Researcher: What is the target, and where does the binder sit on it?

Modeller: It is a diadenylate cyclase from an unclassified Pseudomonas, possibly just one domain. The site combines a loop and helix near the start of the chain with strands near its end.

Researcher: The target sequence is: MKISMIDASIIKLLESISKNSGSSFTGLGIIFYRELNALPISALGDESLFQTKLPIVGEDAIAQTLMKISQKESDWHDGFHLIEYPAFKLTHICQYVAPSLDLFSEPYPGALPVGARHKSAMAMSKITFVECTALISSTNFIEIFSDGARNLTCRT

The starting design, a 63-residue helical minibinder, is: NERLEKLKENAREWARYLKRFPDAAGFAERLIRIIREADSAEELERALEEFMREYREWLARQQ

Predicted structure:
């Protein structure tokens, strides 16, 4: 199976969000997908209440939107946000993800415990139509996952 | 070759990110050598695939 370097444009987007986040930043999760069909997602809230019209197109506009909604004051900071790649379209925010149980890996020897959010990001990254998933922590630690494993980590 | 230069550019950005972590500095140096020594997109892709396999195995062992 071919293992690929994640496109630096994805890393640059995540870095932009992390570097420009304020003290209220709660972190975020992102799914970069090629095809929406068969993705096990559902809205966590009433999407008609979201004030900004989706999709948001382009890396700069996406970064600004995600910085705003990832503040603790925002009603939209939970769940995963979905970006259509390679077009860079933010199409969904605040999604609950429900990957099938067979996509979850057993803990590797010596691994520290990880929470449900990390497990979900790793499992979702195994879906064929997902390019990668990413988490940015509230302390600006970036993790990118592909094929069920970490593909890159970095700190801004 | 446009394909080769695009792959090299992406790999250079990766090396920049890897340099931020002292524990990954050896991987960054290796990536720079791979970029410098590759003469075709096919050769570079093979080297990057091997690099990524080893880097991901290393990441999986981090605590």
């Amino acid at each position: 199976m071919k293992i690929s370097m994640i496109d630096a444009s994805i890393i640059k987007l995540l870095e932009s969000i992390s570097k420009n986040s304020g003290s209220s930043f709660t972190g975020l999760g992102i799914i970069f997908y090629r095809e929406l069909n068969a993705l096990p997602i559902s809205a966590l809230g009433d999407e008609s209440l979201f004030q900004t019209k989706l999709p948001i197109v382009g890396e700069d506009a996406i970064a600004q939107t995600l910085m705003k909604i990832s503040q603790k004051e925002s009603d939209w900071h939970d769940g995963f946000h979905l970006i259509e790649y390679p077009a860079f379209k933010l199409t969904h925010i605040c999604q609950y993800v429900a990957p099938s149980l067979d996509l979850f890996s057993e803990p590797y020897p010596g691994a520290l415990p990880v929470g449900a959010r990390h497990k979900s990001a790793m499992a979702m990254s195994k879906i064929t139509f997902v390019e990668c998933t990413a988490l940015i922590s509230s302390t600006n630690f970036i993790e990118i996952f592909s094929d069920g494993a970490r593909n890159l980590t970095c700190r801004t | 070759n446009e394909r080769l230069e695009k792959l090299k550019e992406n790999a250079r950005e990766w090396a920049r990110y890897l340099k931020r972590f002292p524990d990954a500095a050896g991987f960054a140096e290796r990536l720079i050598r791979i970029i410098r020594e590759a003469d075709s997109a096919e050769e570079l892709e093979r080297a990057l695939e091997e690099f990524m396999r080893e880097y991901r195995e290393w990441l999986a062992r981090q605590q």

What kind of evidence do we have?

Modeller: Every structure is computed, and each change in binding is a prediction about the interface, with nothing measured. Each step is compared with the template, the best design so far.

Researcher: The first replacement is the binder's Tyr17 to Ala, in helix 1. The tyrosine lies against the target's Ile11 and hydrogen-bonds to its Glu15.

Modeller: Computed binding goes up, making this the template. Ala17 touches the target's Cys154, while the binder's Leu18 and Phe21 reach the target's Leu152 and Phe141, respectively. Removing the ring probably lets the helix settle against the strands.

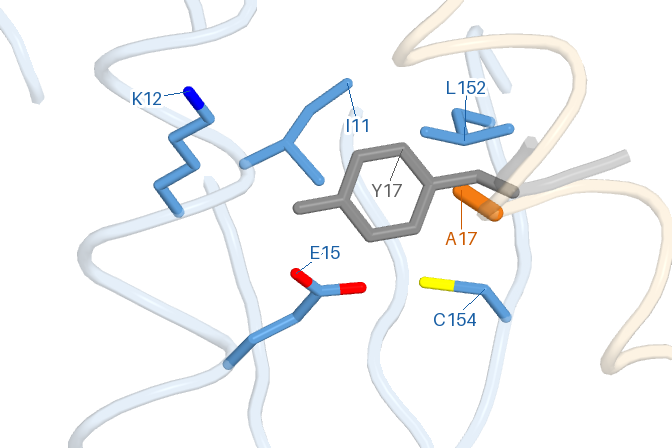
Binder Tyr17 to Ala near target Ile11, Glu15 and Cys154, with the old side chain gray, the new one orange and target residues blue. Only one of the repeated predictions is pictured each time, with dashes for its possible hydrogen bonds; the discussion ignores those that don't recur across predictions.

Researcher: What about Leu59 to Pro, in helix 3? The leucine rests on the target's Arg150.

Modeller: Computed binding goes down sharply, and no reliable pose emerges. Proline lacks a backbone amide hydrogen and probably distorts the helix where it meets the target.

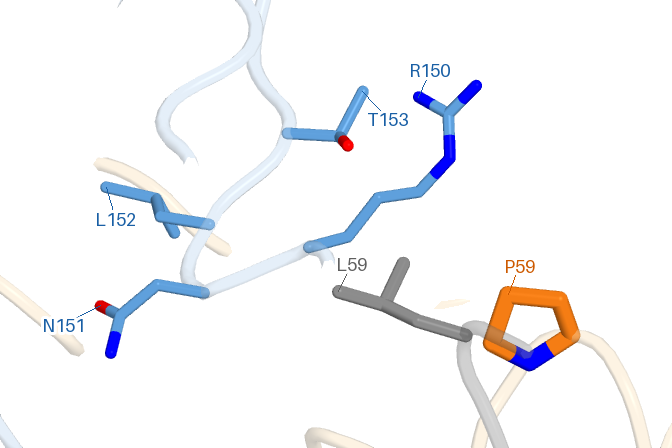
Binder Leu59 to Pro, laid onto the earlier pose, near target Arg150 and Leu152.

Researcher: Next come Trp14 to Val and Arg16 to Tyr. The tryptophan touches the target's Met5, Ile6, Ile11, Asn151 and Leu152, and hydrogen-bonds to the Ile6 backbone. The arginine forms a salt bridge with target Glu15.

Modeller: Computed binding goes far down, leaving the binder's placement uncertain. Valine probably cannot fill the tryptophan's space, though the two replacements cannot be judged separately.

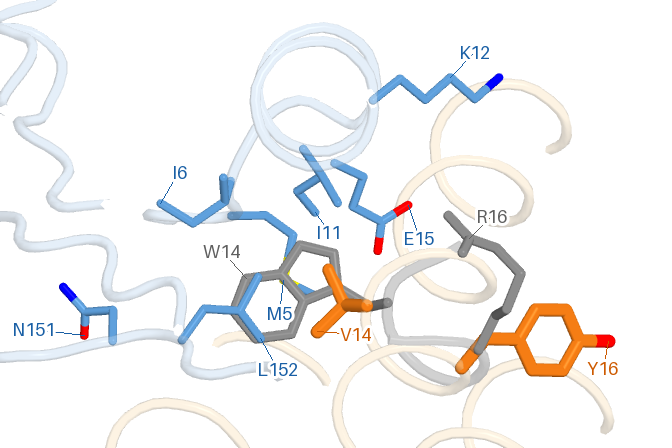
Binder Trp14 to Val and Arg16 to Tyr, near target Met5, Ile11, Glu15 and Leu152.

Researcher: And Ala11 to Phe? The alanine only grazes the target's Met5.

Modeller: Here too computed binding goes down steeply, with no dependable pose. A rigid ring may not fit in this part of helix 1.

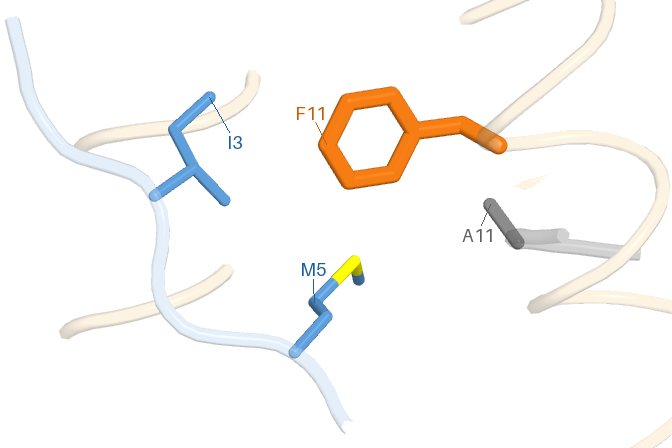
Binder Ala11 to Phe, near target Ile3 and Met5.

Researcher: How does Ala17 to Met fare? The alanine sits on the target's Cys154.

Modeller: Computed binding goes down. Methionine lies against the target's Ile11 and Glu15, as tyrosine does, in place of Cys154. A long side chain seems to hinder the closer fit.

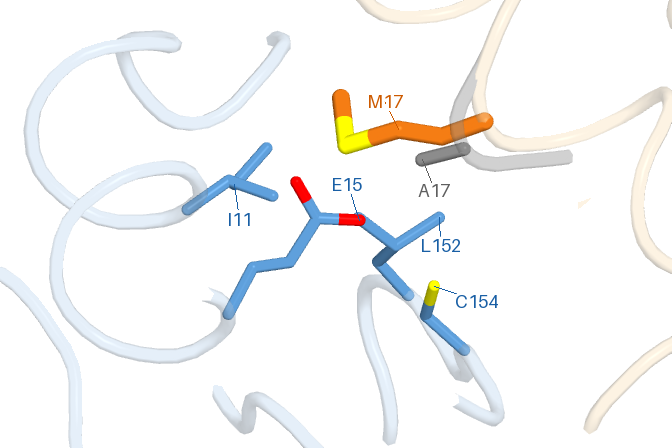
Binder Ala17 to Met, near target Ile11, Glu15 and Cys154.

Researcher: Now take Glu13 to Val with Trp14 to Tyr. The glutamate touches the target's Ala8 and forms a salt bridge with its Lys12. The tryptophan still spans target Met5, Ile6, Ile11, Asn151 and Leu152.

Modeller: Computed binding goes up, and both enter the template. Val13 covers the target's Ala8, Ile11 and Lys12. Tyr14 keeps Met5, Ile11 and Leu152 and hydrogen-bonds to Asn151, at both side chain and backbone. Extra nonpolar packing and a well-placed hydroxyl could each help, so neither gets sole credit.

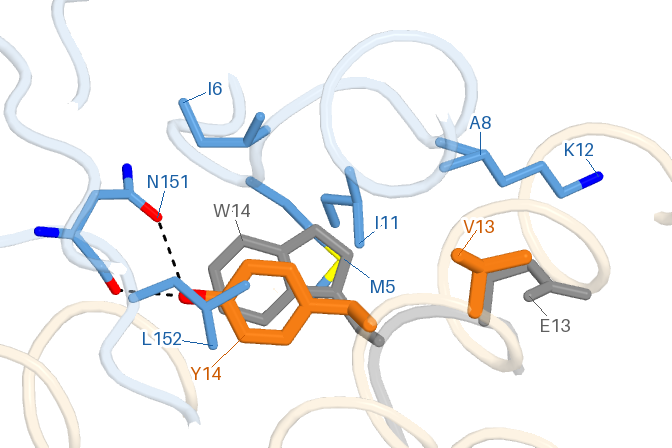
Binder Glu13 to Val and Trp14 to Tyr, near target Met5, Ala8, Ile11, Asn151 and Leu152.

Researcher: What happens with Arg16 to Lys plus Leu48 to Phe? The arginine pairs with the target's Glu15, and the leucine, in helix 3, contacts its Ile3.

Modeller: With this pair, computed binding goes down. Lys16 makes no lasting contact. Phe48 moves onto the target's Met5, which the binder's Leu31 and Met52 lose, and binder Tyr14 loses its bond to the target's Asn151 backbone. The ring may crowd its neighbours, but either replacement could be responsible.

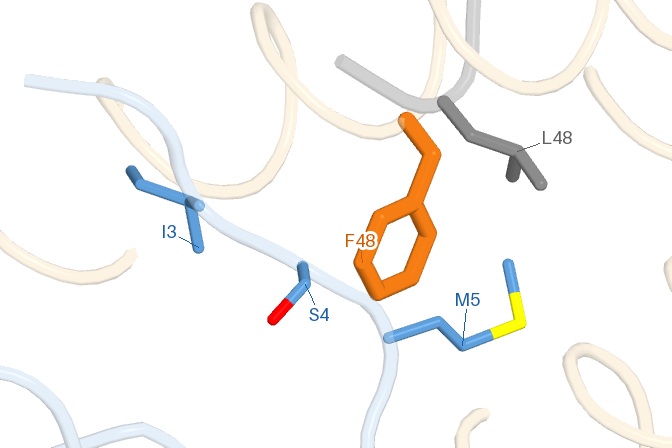
Binder Leu48 to Phe, near target Ile3 and Met5.

Researcher: Then there is Arg56 to Gln. This helix 3 arginine hydrogen-bonds to the backbone of the target's Ser146, Ala149 and Arg150 and to the Ser146 side chain, and lies along Asn151.

Modeller: Computed binding goes down. Glutamine merely brushes the target's Ile3 and Arg150. It probably lacks the reach and the spread of hydrogen-bond donors that suit arginine to these backbone oxygens.

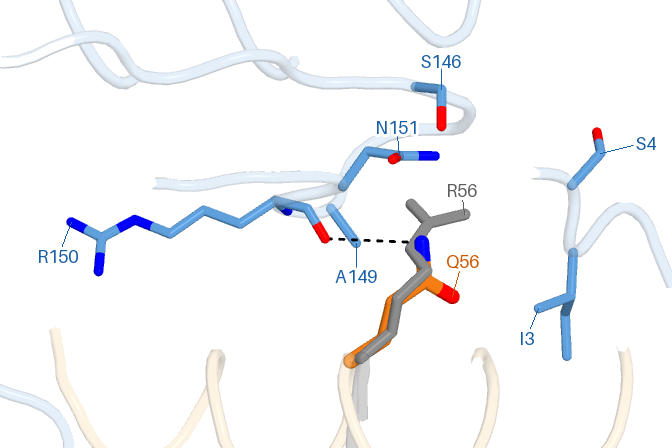
Binder Arg56 to Gln, near target Ile3, Ser146, Ala149 and Arg150.

Researcher: Suppose Arg56 goes to Tyr, alongside Asn10 to Tyr. The arginine has that same network, while the asparagine touches the target's Asp7 and hydrogen-bonds to the backbone of its Ile6 and Ala8.

Modeller: Computed binding goes down heavily, and the complex has no trustworthy pose. Both positions trade a backbone-bonding group for a bulky ring, and either might account for it.

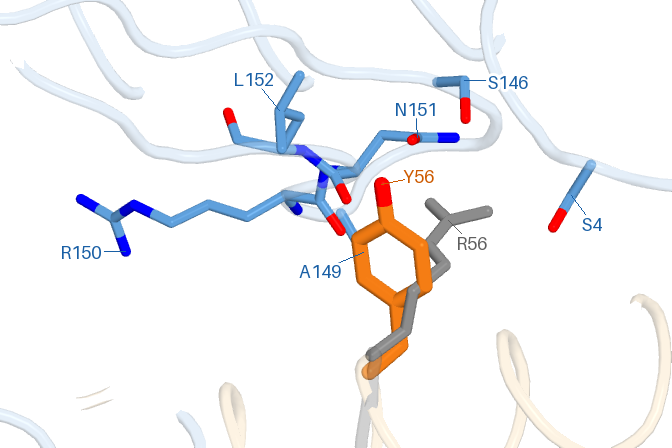
Binder Arg56 to Tyr, laid onto the earlier pose, near target Ser146, Ala149 and Arg150.

Researcher: And Tyr55 to Pro? The tyrosine only skims the target's Asn151, Leu152 and Thr153.

Modeller: Computed binding goes a long way down, without a convincing pose. With so little direct contact to lose, the likely cause is a kink in helix 3.

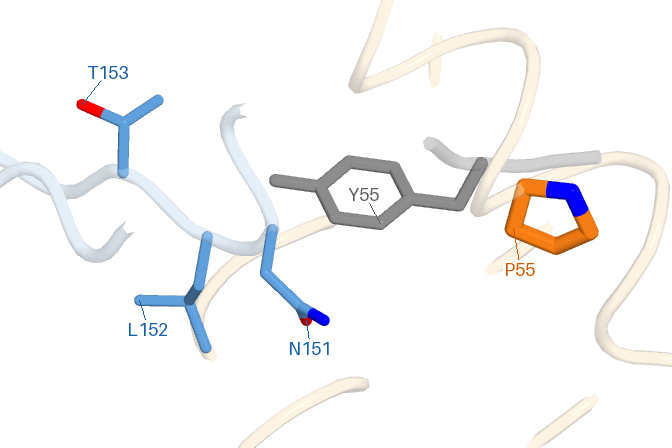
Binder Tyr55 to Pro, near target Asn151, Leu152 and Thr153.

Researcher: What does Ala17 to Thr do? The alanine now touches the target's Leu152 as well as Cys154.

Modeller: It makes computed binding go down sharply. Threonine keeps both, adds target Ile11 and hydrogen-bonds to Glu15, but the binder's Tyr14, Phe21 and Leu59 each lose packing. Even modest bulk seems disruptive here, and a branched polar residue may suit this tight helical position especially poorly.

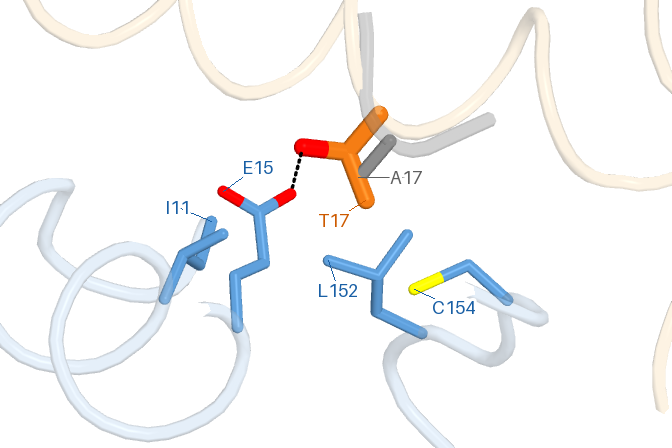
Binder Ala17 to Thr, near target Ile11, Glu15, Leu152 and Cys154.

Researcher: Consider Val13 to Leu. The valine lies over the target's Ala8, Ile11 and Lys12.

Modeller: Computed binding goes far down. Leucine keeps Ala8 and Lys12 but misses Ile11, and the binder's Ala17 leaves the target's Cys154. Valine branches nearer the backbone, which may let helix 1 sit closer.

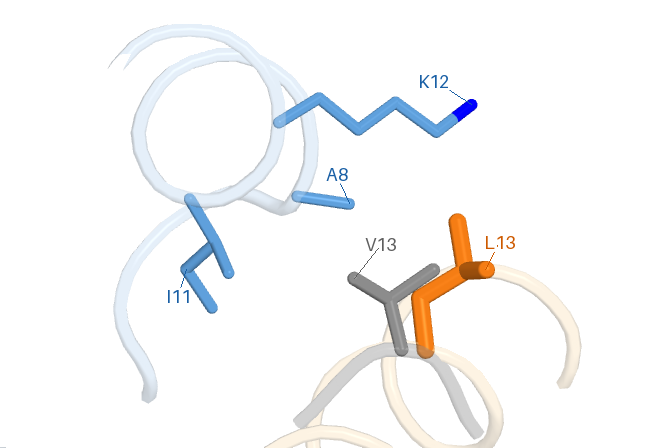
Binder Val13 to Leu, near target Ala8, Ile11 and Lys12.

Researcher: How about Leu18 to Val? The leucine rests against the target's Leu152.

Modeller: Computed binding goes up, and the template takes on Val18. It hardly reaches Leu152, but the binder's Tyr55 now does. Binder Arg20 gains a backbone-to-backbone hydrogen bond with target Arg155, and binder Glu57 meets target Tyr108, although binder Arg16 loses its salt bridge. The smaller residue probably helps indirectly, by letting its neighbours settle.

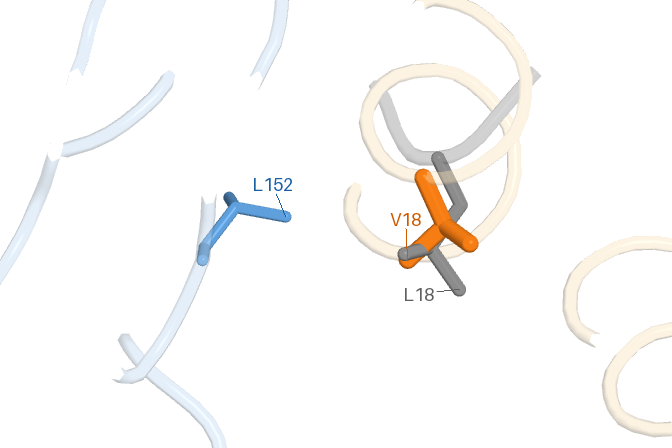
Binder Leu18 to Val, beside target Leu152.

Researcher: Next are Leu31 to Asn and Arg56 to Glu. The leucine, in helix 2, contacts the target's Met5. The arginine bonds to the target's Ser146, Ala149 and Arg150 and touches its Ile3 and Asn151.

Modeller: Computed binding goes down steeply, and the pose shifts. Asn31 has no stable contact, while Glu56 turns to the target's Lys2 and Ile3. Salt bridges appear elsewhere without making up the loss. Glutamate cannot donate arginine's hydrogen bonds, and asparagine is a poor partner for methionine, so both may contribute.

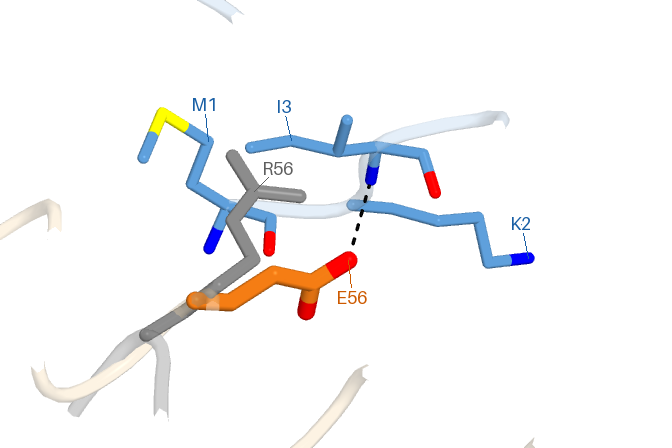
Binder Arg56 to Glu, with the old binder laid onto the new pose, near target Lys2 and Ile3.

Researcher: And Val18 to Arg, where the valine is just within reach of the target's Leu152?

Modeller: Computed binding goes far down, and no credible pose remains. A long, charged side chain probably fits badly into these nonpolar surroundings.

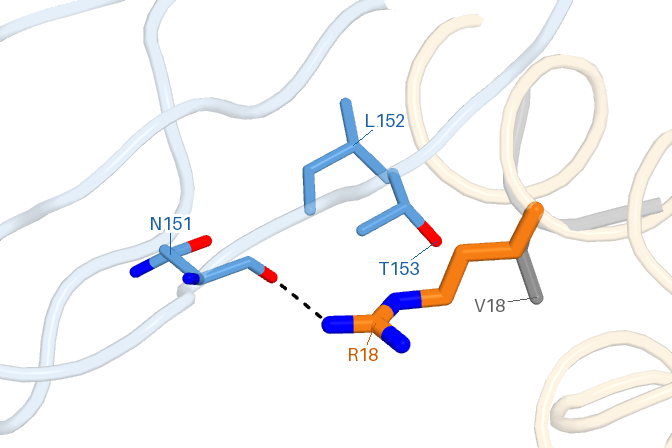
Binder Val18 to Arg, near target Asn151, Leu152 and Thr153.

Researcher: What of Phe21 to Val with Gln63 to Arg? The phenylalanine, in a loop, lies on the target's Phe141 and Thr153. The terminal glutamine touches its Leu112.

Modeller: Computed binding goes down. Val21 only grazes the target's Leu152 and Thr153, and Arg63 its Leu112 and Arg150. The binder's Ala17, Arg20 and Tyr55 also lose contacts. Valine may be too short, or the added charge may be unwelcome near target Arg150.

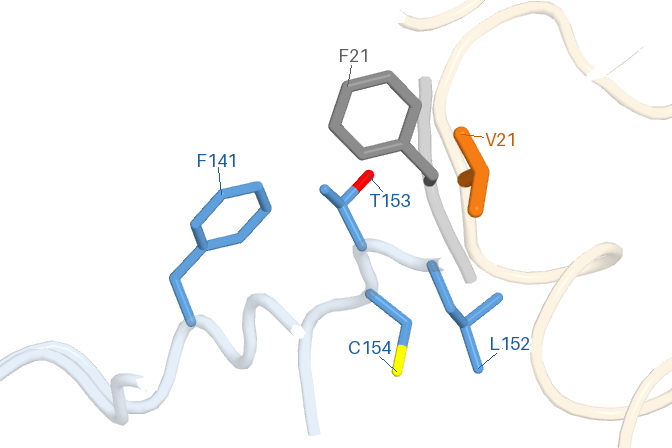
Binder Phe21 to Val, near target Phe141, Leu152 and Thr153.

Researcher: And Phe21 to Leu alone, starting from the same contacts with target Phe141 and Thr153?

Modeller: Computed binding stays about level, so the template keeps Phe21. Leucine holds Thr153 but not Phe141, which suggests that ring-to-ring contact is dispensable.

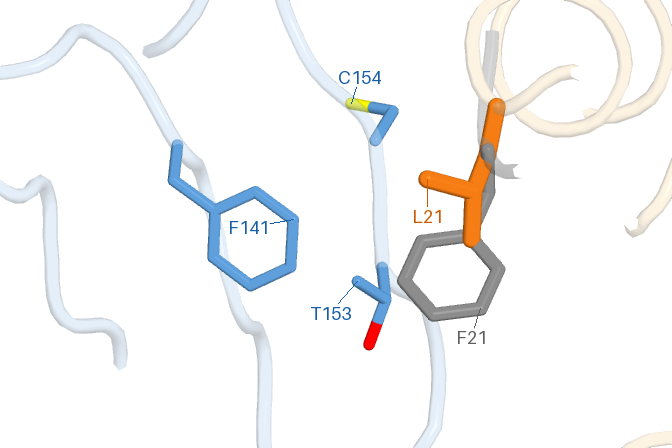
Binder Phe21 to Leu, near target Phe141 and Thr153.

Researcher: What follows from Asn10 to Phe? The asparagine touches the target's Asp7 and Ala8 and hydrogen-bonds to the Ala8 backbone.

Modeller: Computed binding goes down severely, with no reliable placement. Phenylalanine cannot make that bond and probably crowds the target there. This fits the earlier result with Tyr10, though that step also replaces Arg56.

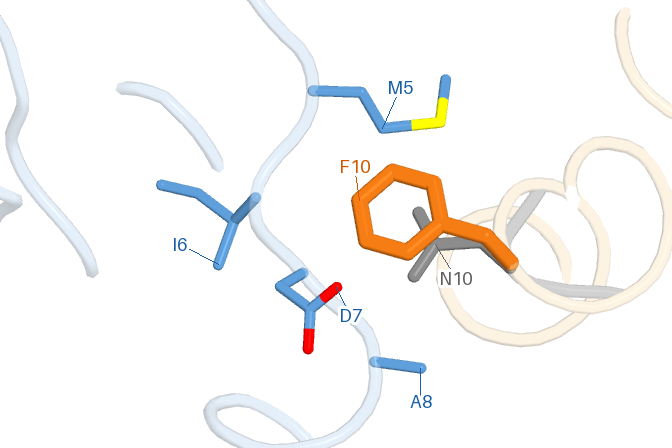
Binder Asn10 to Phe, laid onto the earlier pose, near target Asp7 and Ala8.

Researcher: Then Ala11 to Met with Arg53 to Lys? The alanine brushes the target's Met5, and the arginine has no persistent target contact.

Modeller: Computed binding is essentially unchanged, and the template stands. Met11 packs against the target's Met5 while the binder's Leu31 loses it, so one contact may simply replace another. Lys53 stays clear of the target. A flexible chain seems tolerable at position 11 where a rigid ring is not.

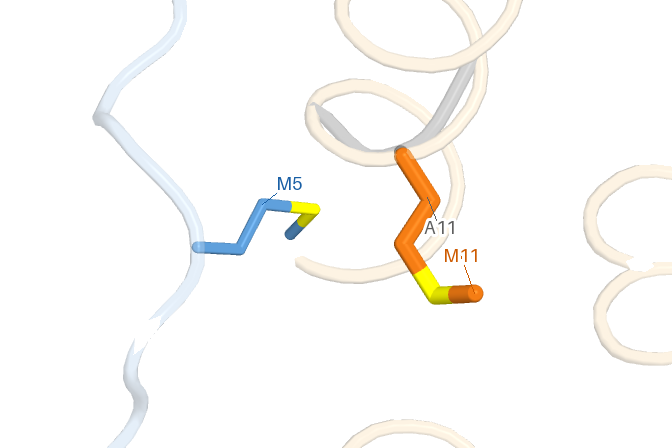
Binder Ala11 to Met, beside target Met5.

Researcher: Which design comes out best overall?

Modeller: The one carrying Glu13 to Val, Trp14 to Tyr, Tyr17 to Ala and Leu18 to Val. Its computed binding is far above the start's, and its interface is predicted with confidence.

Its sequence is: NERLEKLKENARVYARAVKRFPDAAGFAERLIRIIREADSAEELERALEEFMREYREWLARQQ

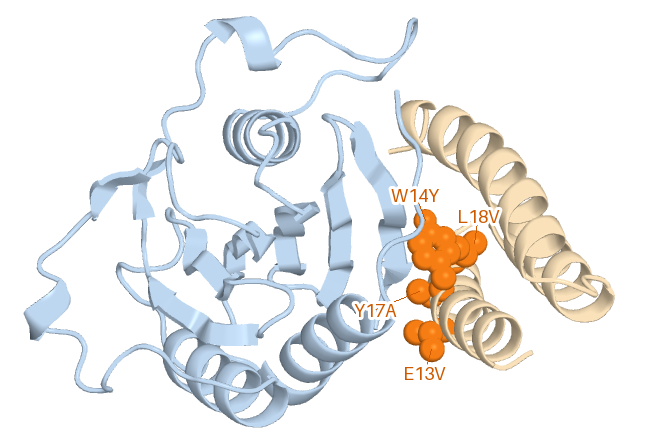
The final complex, with the target pale blue, the binder pale orange and side chains that differ from the start as orange spheres.

Researcher: So what does this target want from a binder?

Modeller: The predictions favor a close-fitting helix 1. That means Asn10 bonding to the target's Ala8 backbone, compact Val13 over its Ala8 and Ile11, and Tyr14 packing among its Met5, Ile11 and Leu152 while bonding to Asn151. They favor alanine at binder position 17, against target Leu152 and Cys154, a small nonpolar residue at 18, and phenylalanine or leucine at 21.

On helix 3, they favor Arg56 donating hydrogen bonds to the target's Ser146, Ala149 and Arg150, with Leu59 against the strand. The binder's Leu31 and Met52 give the target's Met5 nonpolar cover.

They argue against proline at binder positions 55 and 59, rings at 10 and 11, leucine at 13, larger residues at 17, arginine at 18, and giving up Arg56. A new hydrogen bond or salt bridge appears to be worth little if it disturbs the surrounding fit.